# Shaping an antibody Fv against an archaeal DNA-binding protein

The target is a DNA-binding protein from Thermosphaera aggregans.

Target sequence: MEKDIEKLKKEIISLIDESTLPVIKEAFYSNPDVEAVMEKLYEQWESNNHAGIPLDYATYEELLLLHKVAKKVVNSPHEELSRSRMRRAMGLPEKTEEKKSGWKRLFKKA

Starting Fv, numbered sequentially along each chain: VH: QVKLVESGGGVVQPGRSLRLSCEASGFTFGSDSSHWVRQAPGKGLEWVAVIGSKGSKKYYADSVKGRFTISRDNSKNTVFMQMDSLRAEDTAVYYCHRIDFPGGRFFFYWGQGTLVTVSS VL: DIQMTQSPSTLSASVGDRVTITCRASQSVSDYLAWYQQKAGKAPKLLIYKADYLESGVPSRFSGSGSETDFTLTISSLQPDDVATYYCQQYYSNKWTFGQGTKVEIK

This is the structural model for those sequences.
Amino acid sequence: MEKDIEKLKKEIISLIDESTLPVIKEAFYSNPDVEAVMEKLYEQWESNNHAGIPLDYATYEELLLLHKVAKKVVNSPHEELSRSRMRRAMGLPEKTEEKKSGWKRLFKKA
Amino acid sequence: QVKLVESGGGVVQPGRSLRLSCEASGFTFGSDSSHWVRQAPGKGLEWVAVIGSKGSKKYYADSVKGRFTISRDNSKNTVFMQMDSLRAEDTAVYYCHRIDFPGGRFFFYWGQGTLVTVSS
Amino acid sequence: DIQMTQSPSTLSASVGDRVTITCRASQSVSDYLAWYQQKAGKAPKLLIYKADYLESGVPSRFSGSGSETDFTLTISSLQPDDVATYYCQQYYSNKWTFGQGTKVEIK
Repeated sequence: MEKDIEKLKKEIISLIDESTLPVIKEAFYSNPDVEAVMEKLYEQWESNNHAGIPLDYATYEELLLLHKVAKKVVNSPHEELSRSRMRRAMGLPEKTEEKKSGWKRLFKKA
Repeated sequence: QVKLVESGGGVVQPGRSLRLSCEASGFTFGSDSSHWVRQAPGKGLEWVAVIGSKGSKKYYADSVKGRFTISRDNSKNTVFMQMDSLRAEDTAVYYCHRIDFPGGRFFFYWGQGTLVTVSS
Repeated sequence: DIQMTQSPSTLSASVGDRVTITCRASQSVSDYLAWYQQKAGKAPKLLIYKADYLESGVPSRFSGSGSETDFTLTISSLQPDDVATYYCQQYYSNKWTFGQGTKVEIK
């Protein structure tokens, strides 16, 4: 349970963060399902004074989703990126700048 | 509010060594290979090296391979570059550089640079 | 390794002119291409990323186009503040190589 949660978090980080290829990171983070989860996790992390990391706020179900996408991205990063771009072209809701700007300020250059 | 600060530059004679540091402040989740880029006086930008987020993947420009070693200490949010067997051609401002992708958005970072001068 | 070739090396134009700088990659870099402006003594300033996305705070007279191997930075109406050296950077591979730069001057 907690051990499985920690394994999932470590594996997601290993699959995505260890890569030095930008396409893997873009394909993962721009996946619409990942965006929805990560937006929620960043907001929770921000409202908890940035304690831990955003993945610490994920439910088990959210980690399973993230892990599934991470594995697909590592295996087929260009295909997954194209799929995400297709979904956006089909009129899926874009994140509003108001919703995304709060926590992204932490990553802007000082 | 990520900030990168390089240090460790100076004036040295050919054949000597220097160690550069790049300290990151701010939040580091979603990180990140870290890169060194250099610029000789009056010349263009030259990519030098990269280290992956856990320090296991490292790549170098041919011009420095075998002489420069990139490393990191994540407990200190610091990337290092050990520069051995320095040559006059290594004279440059050395920049720390990263591109992070939190939430599918691109954030580009550059430090202010640290000057390395290799002369007799 | 991916080589980036910029053209021209130096460009002299009048205020108000349309300026075009090109960047050619030795192999495909998809759209992982950035354009920078650099003034003396400063770190490079990001103008364009992903080939054609304008960075926040960059004047709209700057635009990028292209994909794969052939990329263009355009300044629609050159201003005195645009005197600088411009670089392209591919960040497709593990090694993020740069073009040799284009110096832009006012006549």

All structures and binding outcomes here are computed, not measured.

## The light-chain loops and heavy-chain CDR-H1

Light-chain Tyr32 rests against target Pro22, Val23 and Glu26, hydrogen-bonding to the last. What does Y32I do?

Result: Predicted affinity falls sharply. Isoleucine only grazes target Glu26 and Leu81, and the pose shifts. This site probably needs tyrosine's broad ring, its hydroxyl, or both.

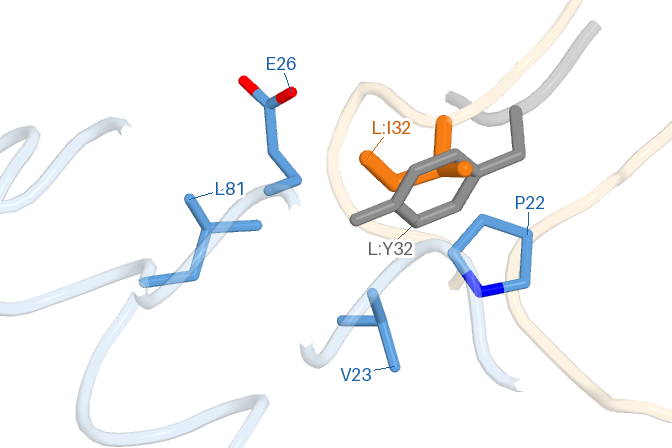
Light-chain Y32I, with the old side chain gray, the new one orange, and target Pro22, Val23, Glu26 and Leu81 blue. The close-ups each come from a single predicted structure, whose polar contacts are dashed; the text goes by what most predictions agree on, which may be fewer bonds.

Heavy-chain Gly30 scarcely reaches target Asp17. How does G30H fare?

Result: The candidate ranks better and becomes the template for further substitutions. Histidine also makes little contact, but neighbouring heavy-chain Ser31 gains packing and a hydrogen bond with target Asp17. Replacing flexible glycine may help by settling the loop.

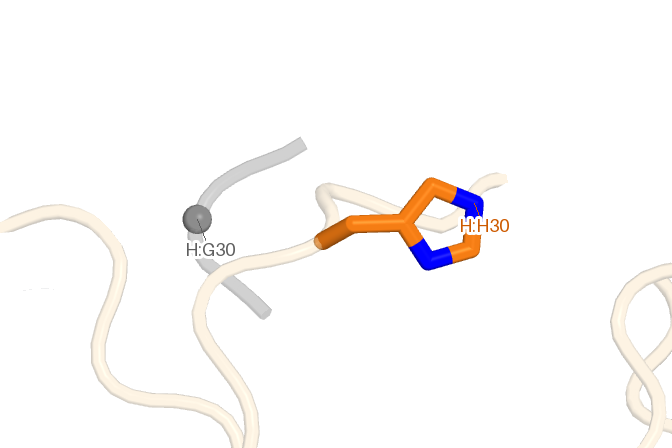
Heavy-chain G30H, with the old binder laid onto the new pose.

Light-chain Tyr49, in the framework, has no lasting target contact. Does Y49S matter?

Result: Predicted binding is essentially unchanged, and the template stays. Serine is equally unengaged, suggesting that the ring contributes little in this pose.

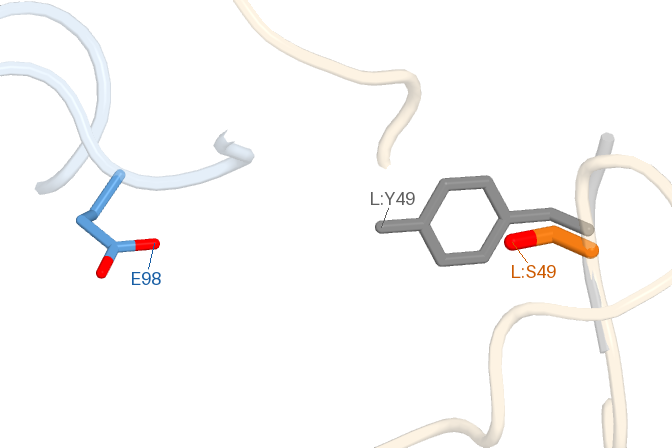
Light-chain Y49S with target Glu98.

Heavy-chain Ser31 contacts target Asp17, while its backbone hydrogen-bonds to target Lys25. What follows from S31I?

Result: This candidate ranks lower than the template. Isoleucine loses the hydrogen bonds to both residues and only brushes the aspartate. A branched hydrocarbon seems less suited to these charged neighbours than a small polar group.

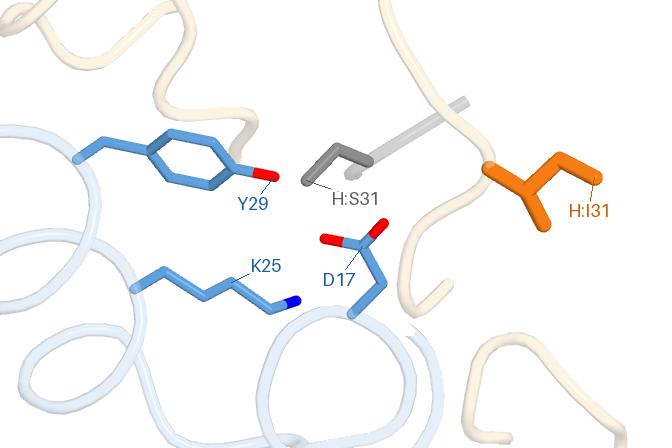
Heavy-chain S31I with target Asp17, Lys25 and Tyr29.

## Around target Lys25 and Glu26

Heavy-chain Phe101 lies against target Lys25, Glu26 and Tyr29. Light-chain Lys50 forms a salt bridge with target Glu26, and light-chain Tyr53 touches target Lys95. What if heavy-chain F101E joins light-chain K50E and Y53W?

Result: Predicted binding is greatly reduced. The tryptophan keeps its contact, but heavy-chain Glu101 retains only target Lys25, and light-chain Glu50 faces target Glu26. Charge repulsion and lost aromatic packing are plausible causes, though neither is isolated.

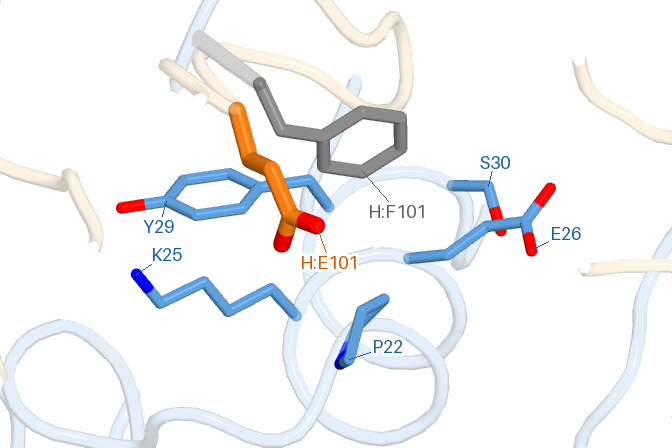
Heavy-chain F101E with target Pro22, Lys25, Glu26, Tyr29 and Ser30.

Heavy-chain Arg105 forms a salt bridge with target Glu98, while heavy-chain Ser31 and Phe101 sit as described above. How do heavy-chain S31N, F101Y and R105E fare together?

Result: The candidate is predicted to bind more tightly and becomes the template. Tyrosine keeps the ring's contacts and adds a hydrogen bond to target Ser30. Asparagine retains packing with target Asp17 and the backbone bond to target Lys25, while glutamate finds no steady partner. The added hydroxyl may help, but the gain belongs to the trio.

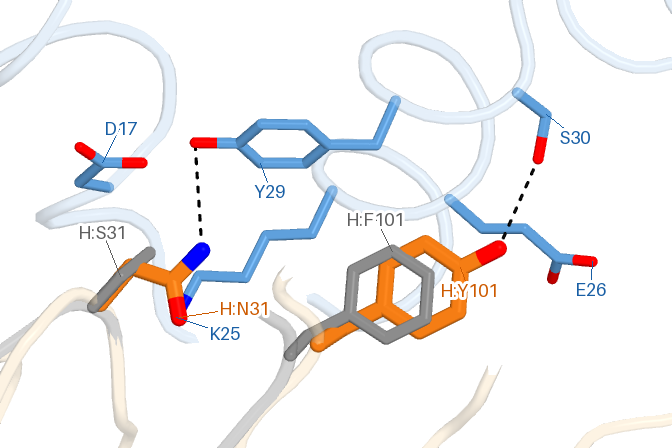
Heavy-chain F101Y and S31N with target Asp17, Lys25, Glu26, Tyr29 and Ser30.

Light-chain Lys50 pairs with target Glu26 but also lies near target Arg85. Light-chain Asn94 hydrogen-bonds to target Thr20 and touches target Leu21. What comes of K50L with N94I?

Result: The pair ranks far worse. Leucine hardly reaches either charged residue, and isoleucine only skims target Thr20. Losing the salt bridge may cost more than is gained by removing a positive charge near the arginine, although N94I could also contribute.

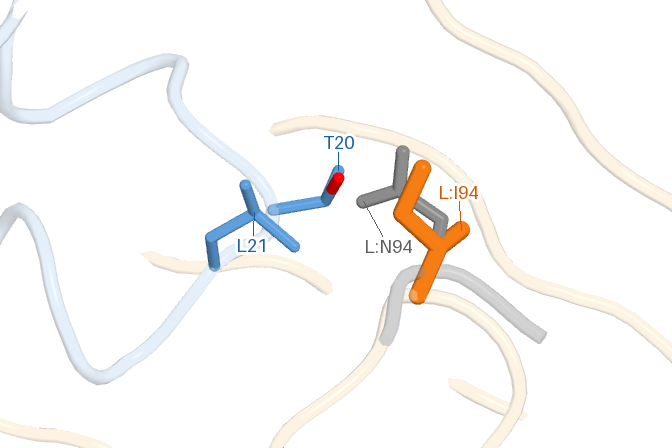
Light-chain N94I with target Thr20 and Leu21.

## Around target Glu18 and Thr20

Heavy-chain Gly52 lightly touches target Glu18 and Thr20, and heavy-chain Ser56 hydrogen-bonds to that glutamate through backbone and side chain. What happens with G52H and S56G?

Result: Predicted affinity falls steeply, and no reliable pose emerges. Histidine might crowd the loop while glycine removes a bonding hydroxyl, but there are no contacts to confirm this.

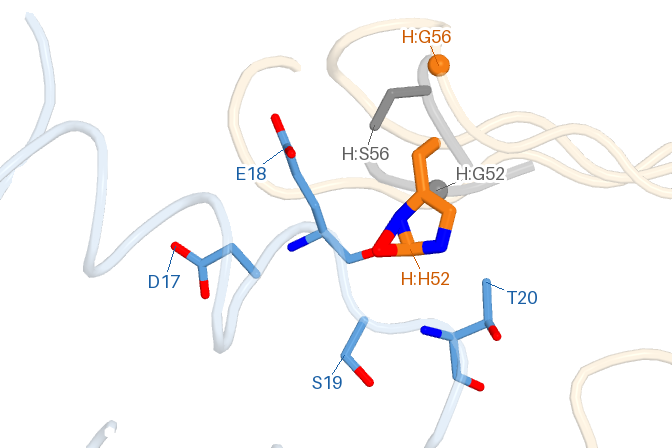
Heavy-chain G52H and S56G with target Asp17, Glu18, Ser19 and Thr20.

Heavy-chain Ser33 and light-chain Asn94 both meet target Thr20, while heavy-chain Lys54 lies along target Ile13 and Glu18. What about heavy-chain S33Y and K54L with light-chain N94V?

Result: The candidate ranks far lower. Tyrosine hydrogen-bonds to the backbone of target Glu18, leucine keeps lysine's contacts, and valine touches target Thr20 without a hydrogen bond. Heavy-chain Asn31 loses its hold on target Asp17 and Lys25, so the bulky tyrosine may disturb CDR-H1.

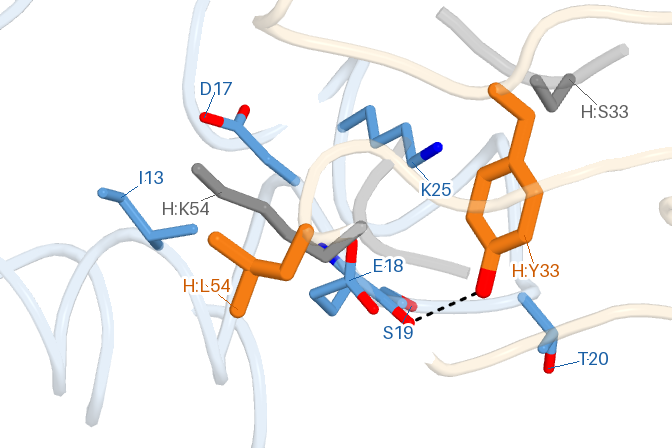
Heavy-chain S33Y and K54L with target Ile13, Asp17, Glu18, Ser19, Thr20 and Lys25.

What does heavy-chain K54L do alone, beside target Ile13 and Glu18?

Result: It ranks about level with the template, which keeps lysine. Leucine preserves the packing and a backbone hydrogen bond to target Glu18, so the charge appears dispensable. The preceding loss therefore probably involves S33Y, N94V or both.

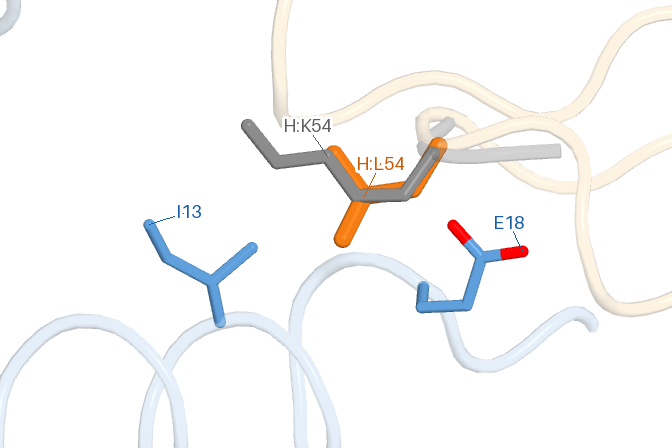
Heavy-chain K54L with target Ile13 and Glu18.

Light-chain Asn94 hydrogen-bonds to target Thr20 and leans on target Leu21. How does N94E compare?

Result: Predicted binding is about the same, and asparagine stays. Glutamate keeps the packing without the hydrogen bond, suggesting that this bond is not essential.

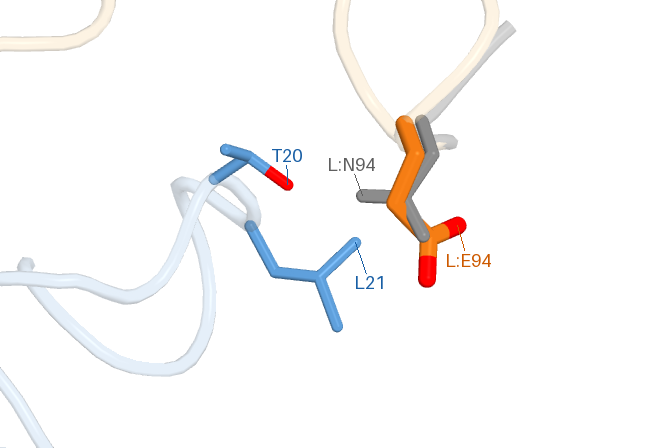
Light-chain N94E with target Thr20 and Leu21.

## The target's C-terminal region and heavy-chain CDR-H3

Light-chain Glu55 has only a glancing contact with target Lys109. What is the effect of E55Y?

Result: Predicted affinity holds roughly steady, and the template is retained. Tyrosine makes no persistent contact, so little seems to be lost or gained.

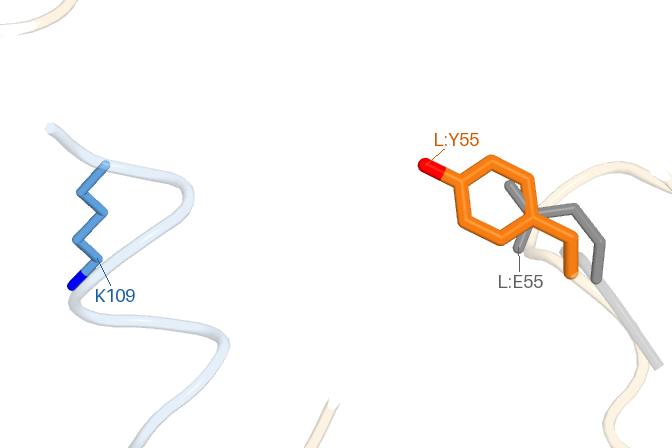
Light-chain E55Y with target Lys109.

Heavy-chain Ile51 grazes target Thr20, and heavy-chain Tyr101 engages target Lys25, Glu26, Tyr29 and Ser30. Heavy-chain Tyr109 touches target Phe107 and Lys109, hydrogen-bonding to the former's backbone. Where do I51L, Y101E and Y109F lead?

Result: The candidate is predicted to bind much more weakly, with no dependable pose to interpret. Glutamate at heavy-chain position 101 again accompanies a large loss, hinting that the ring matters, though other substitutions are present both times.

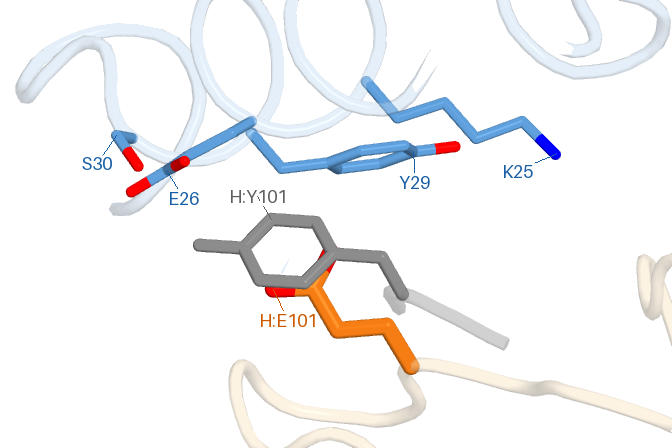
Heavy-chain Y101E laid onto the template's pose, with target Lys25, Glu26, Tyr29 and Ser30.

Heavy-chain Phe27 and Pro102 both touch target Phe107. The proline also meets target Trp103 and hydrogen-bonds through its backbone to target Tyr42. What do F27K and P102R bring?

Result: Predicted binding is improved, making this the template. The pose shifts, and arginine forms salt bridges with target Glu39 and Glu46 while lying against target Tyr42. Lysine has no steady contact, but heavy-chain His30 now reaches target Tyr42 and Trp45. Matching the acidic patch is a likely benefit, although neither substitution is tested alone.

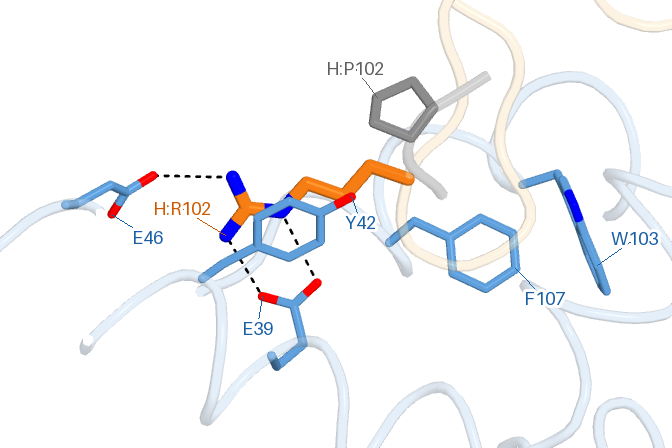
Heavy-chain P102R with target Glu39, Tyr42, Glu46, Trp103 and Phe107.

Heavy-chain Gly52 just reaches target Glu18 and Thr20, while heavy-chain Phe107 rests against target Lys104 and Lys108. How do G52F and F107R fare?

Result: The candidate ranks far worse and yields no trustworthy pose. Crowding by the new ring or repulsion between arginine and the lysines could be responsible, but both are conjecture.

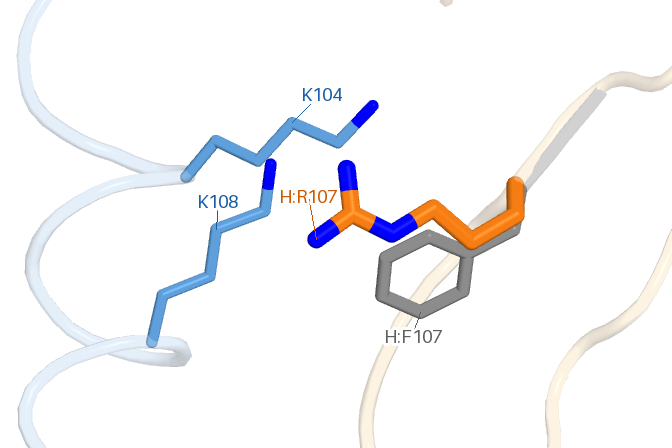
Heavy-chain F107R laid onto the template's pose, with target Lys104 and Lys108.

## The whole interface

The best design carries heavy-chain F27K, G30H, S31N, F101Y, P102R and R105E, with the light chain unchanged. It is predicted to bind far more tightly than the start, and its interface is modelled with confidence.

Final sequence: VH: QVKLVESGGGVVQPGRSLRLSCEASGKTFHNDSSHWVRQAPGKGLEWVAVIGSKGSKKYYADSVKGRFTISRDNSKNTVFMQMDSLRAEDTAVYYCHRIDYRGGEFFFYWGQGTLVTVSS VL: DIQMTQSPSTLSASVGDRVTITCRASQSVSDYLAWYQQKAGKAPKLLIYKADYLESGVPSRFSGSGSETDFTLTISSLQPDDVATYYCQQYYSNKWTFGQGTKVEIK

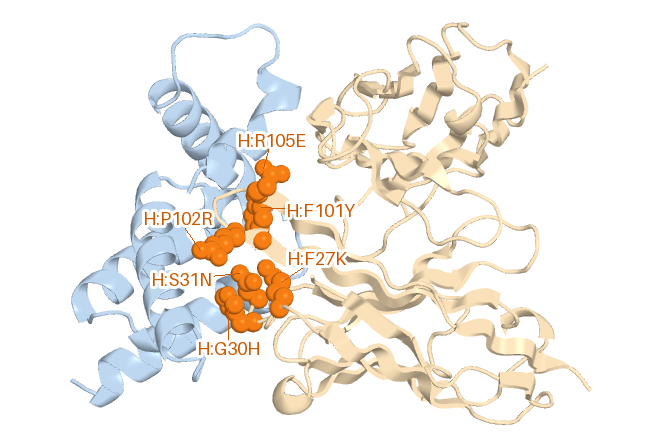
The final complex, with the target pale blue, the binder pale orange and side chains that differ from the start as orange spheres.

The predictions favor aromatic rings along the target helix from Pro22 to Ser30, supplied by light-chain Tyr32 and heavy-chain Tyr101, with light-chain Lys50 countering target Glu26. On the heavy chain, they favor arginine at 102 facing target Glu39 and Glu46, histidine at 30 against target Tyr42 and Trp45, and a small polar residue at 31. They also favor keeping heavy-chain Gly52 and Ser56 in the loop that hydrogen-bonds around target Glu18.

Heavy-chain position 54 tolerates leucine, and light-chain position 94 tolerates glutamate. Light-chain Tyr49 and Glu55 tolerate substitution in earlier poses, but both contact target Lys104 in the final one.

The predictions disfavor isoleucine at light-chain 32 or heavy-chain 31. On evidence from combined substitutions only, they also disfavor removing the positive charge at light-chain 50, branched hydrocarbons at light-chain 94, bulk at heavy-chain 33 or 52, glutamate at heavy-chain 101 and arginine at heavy-chain 107.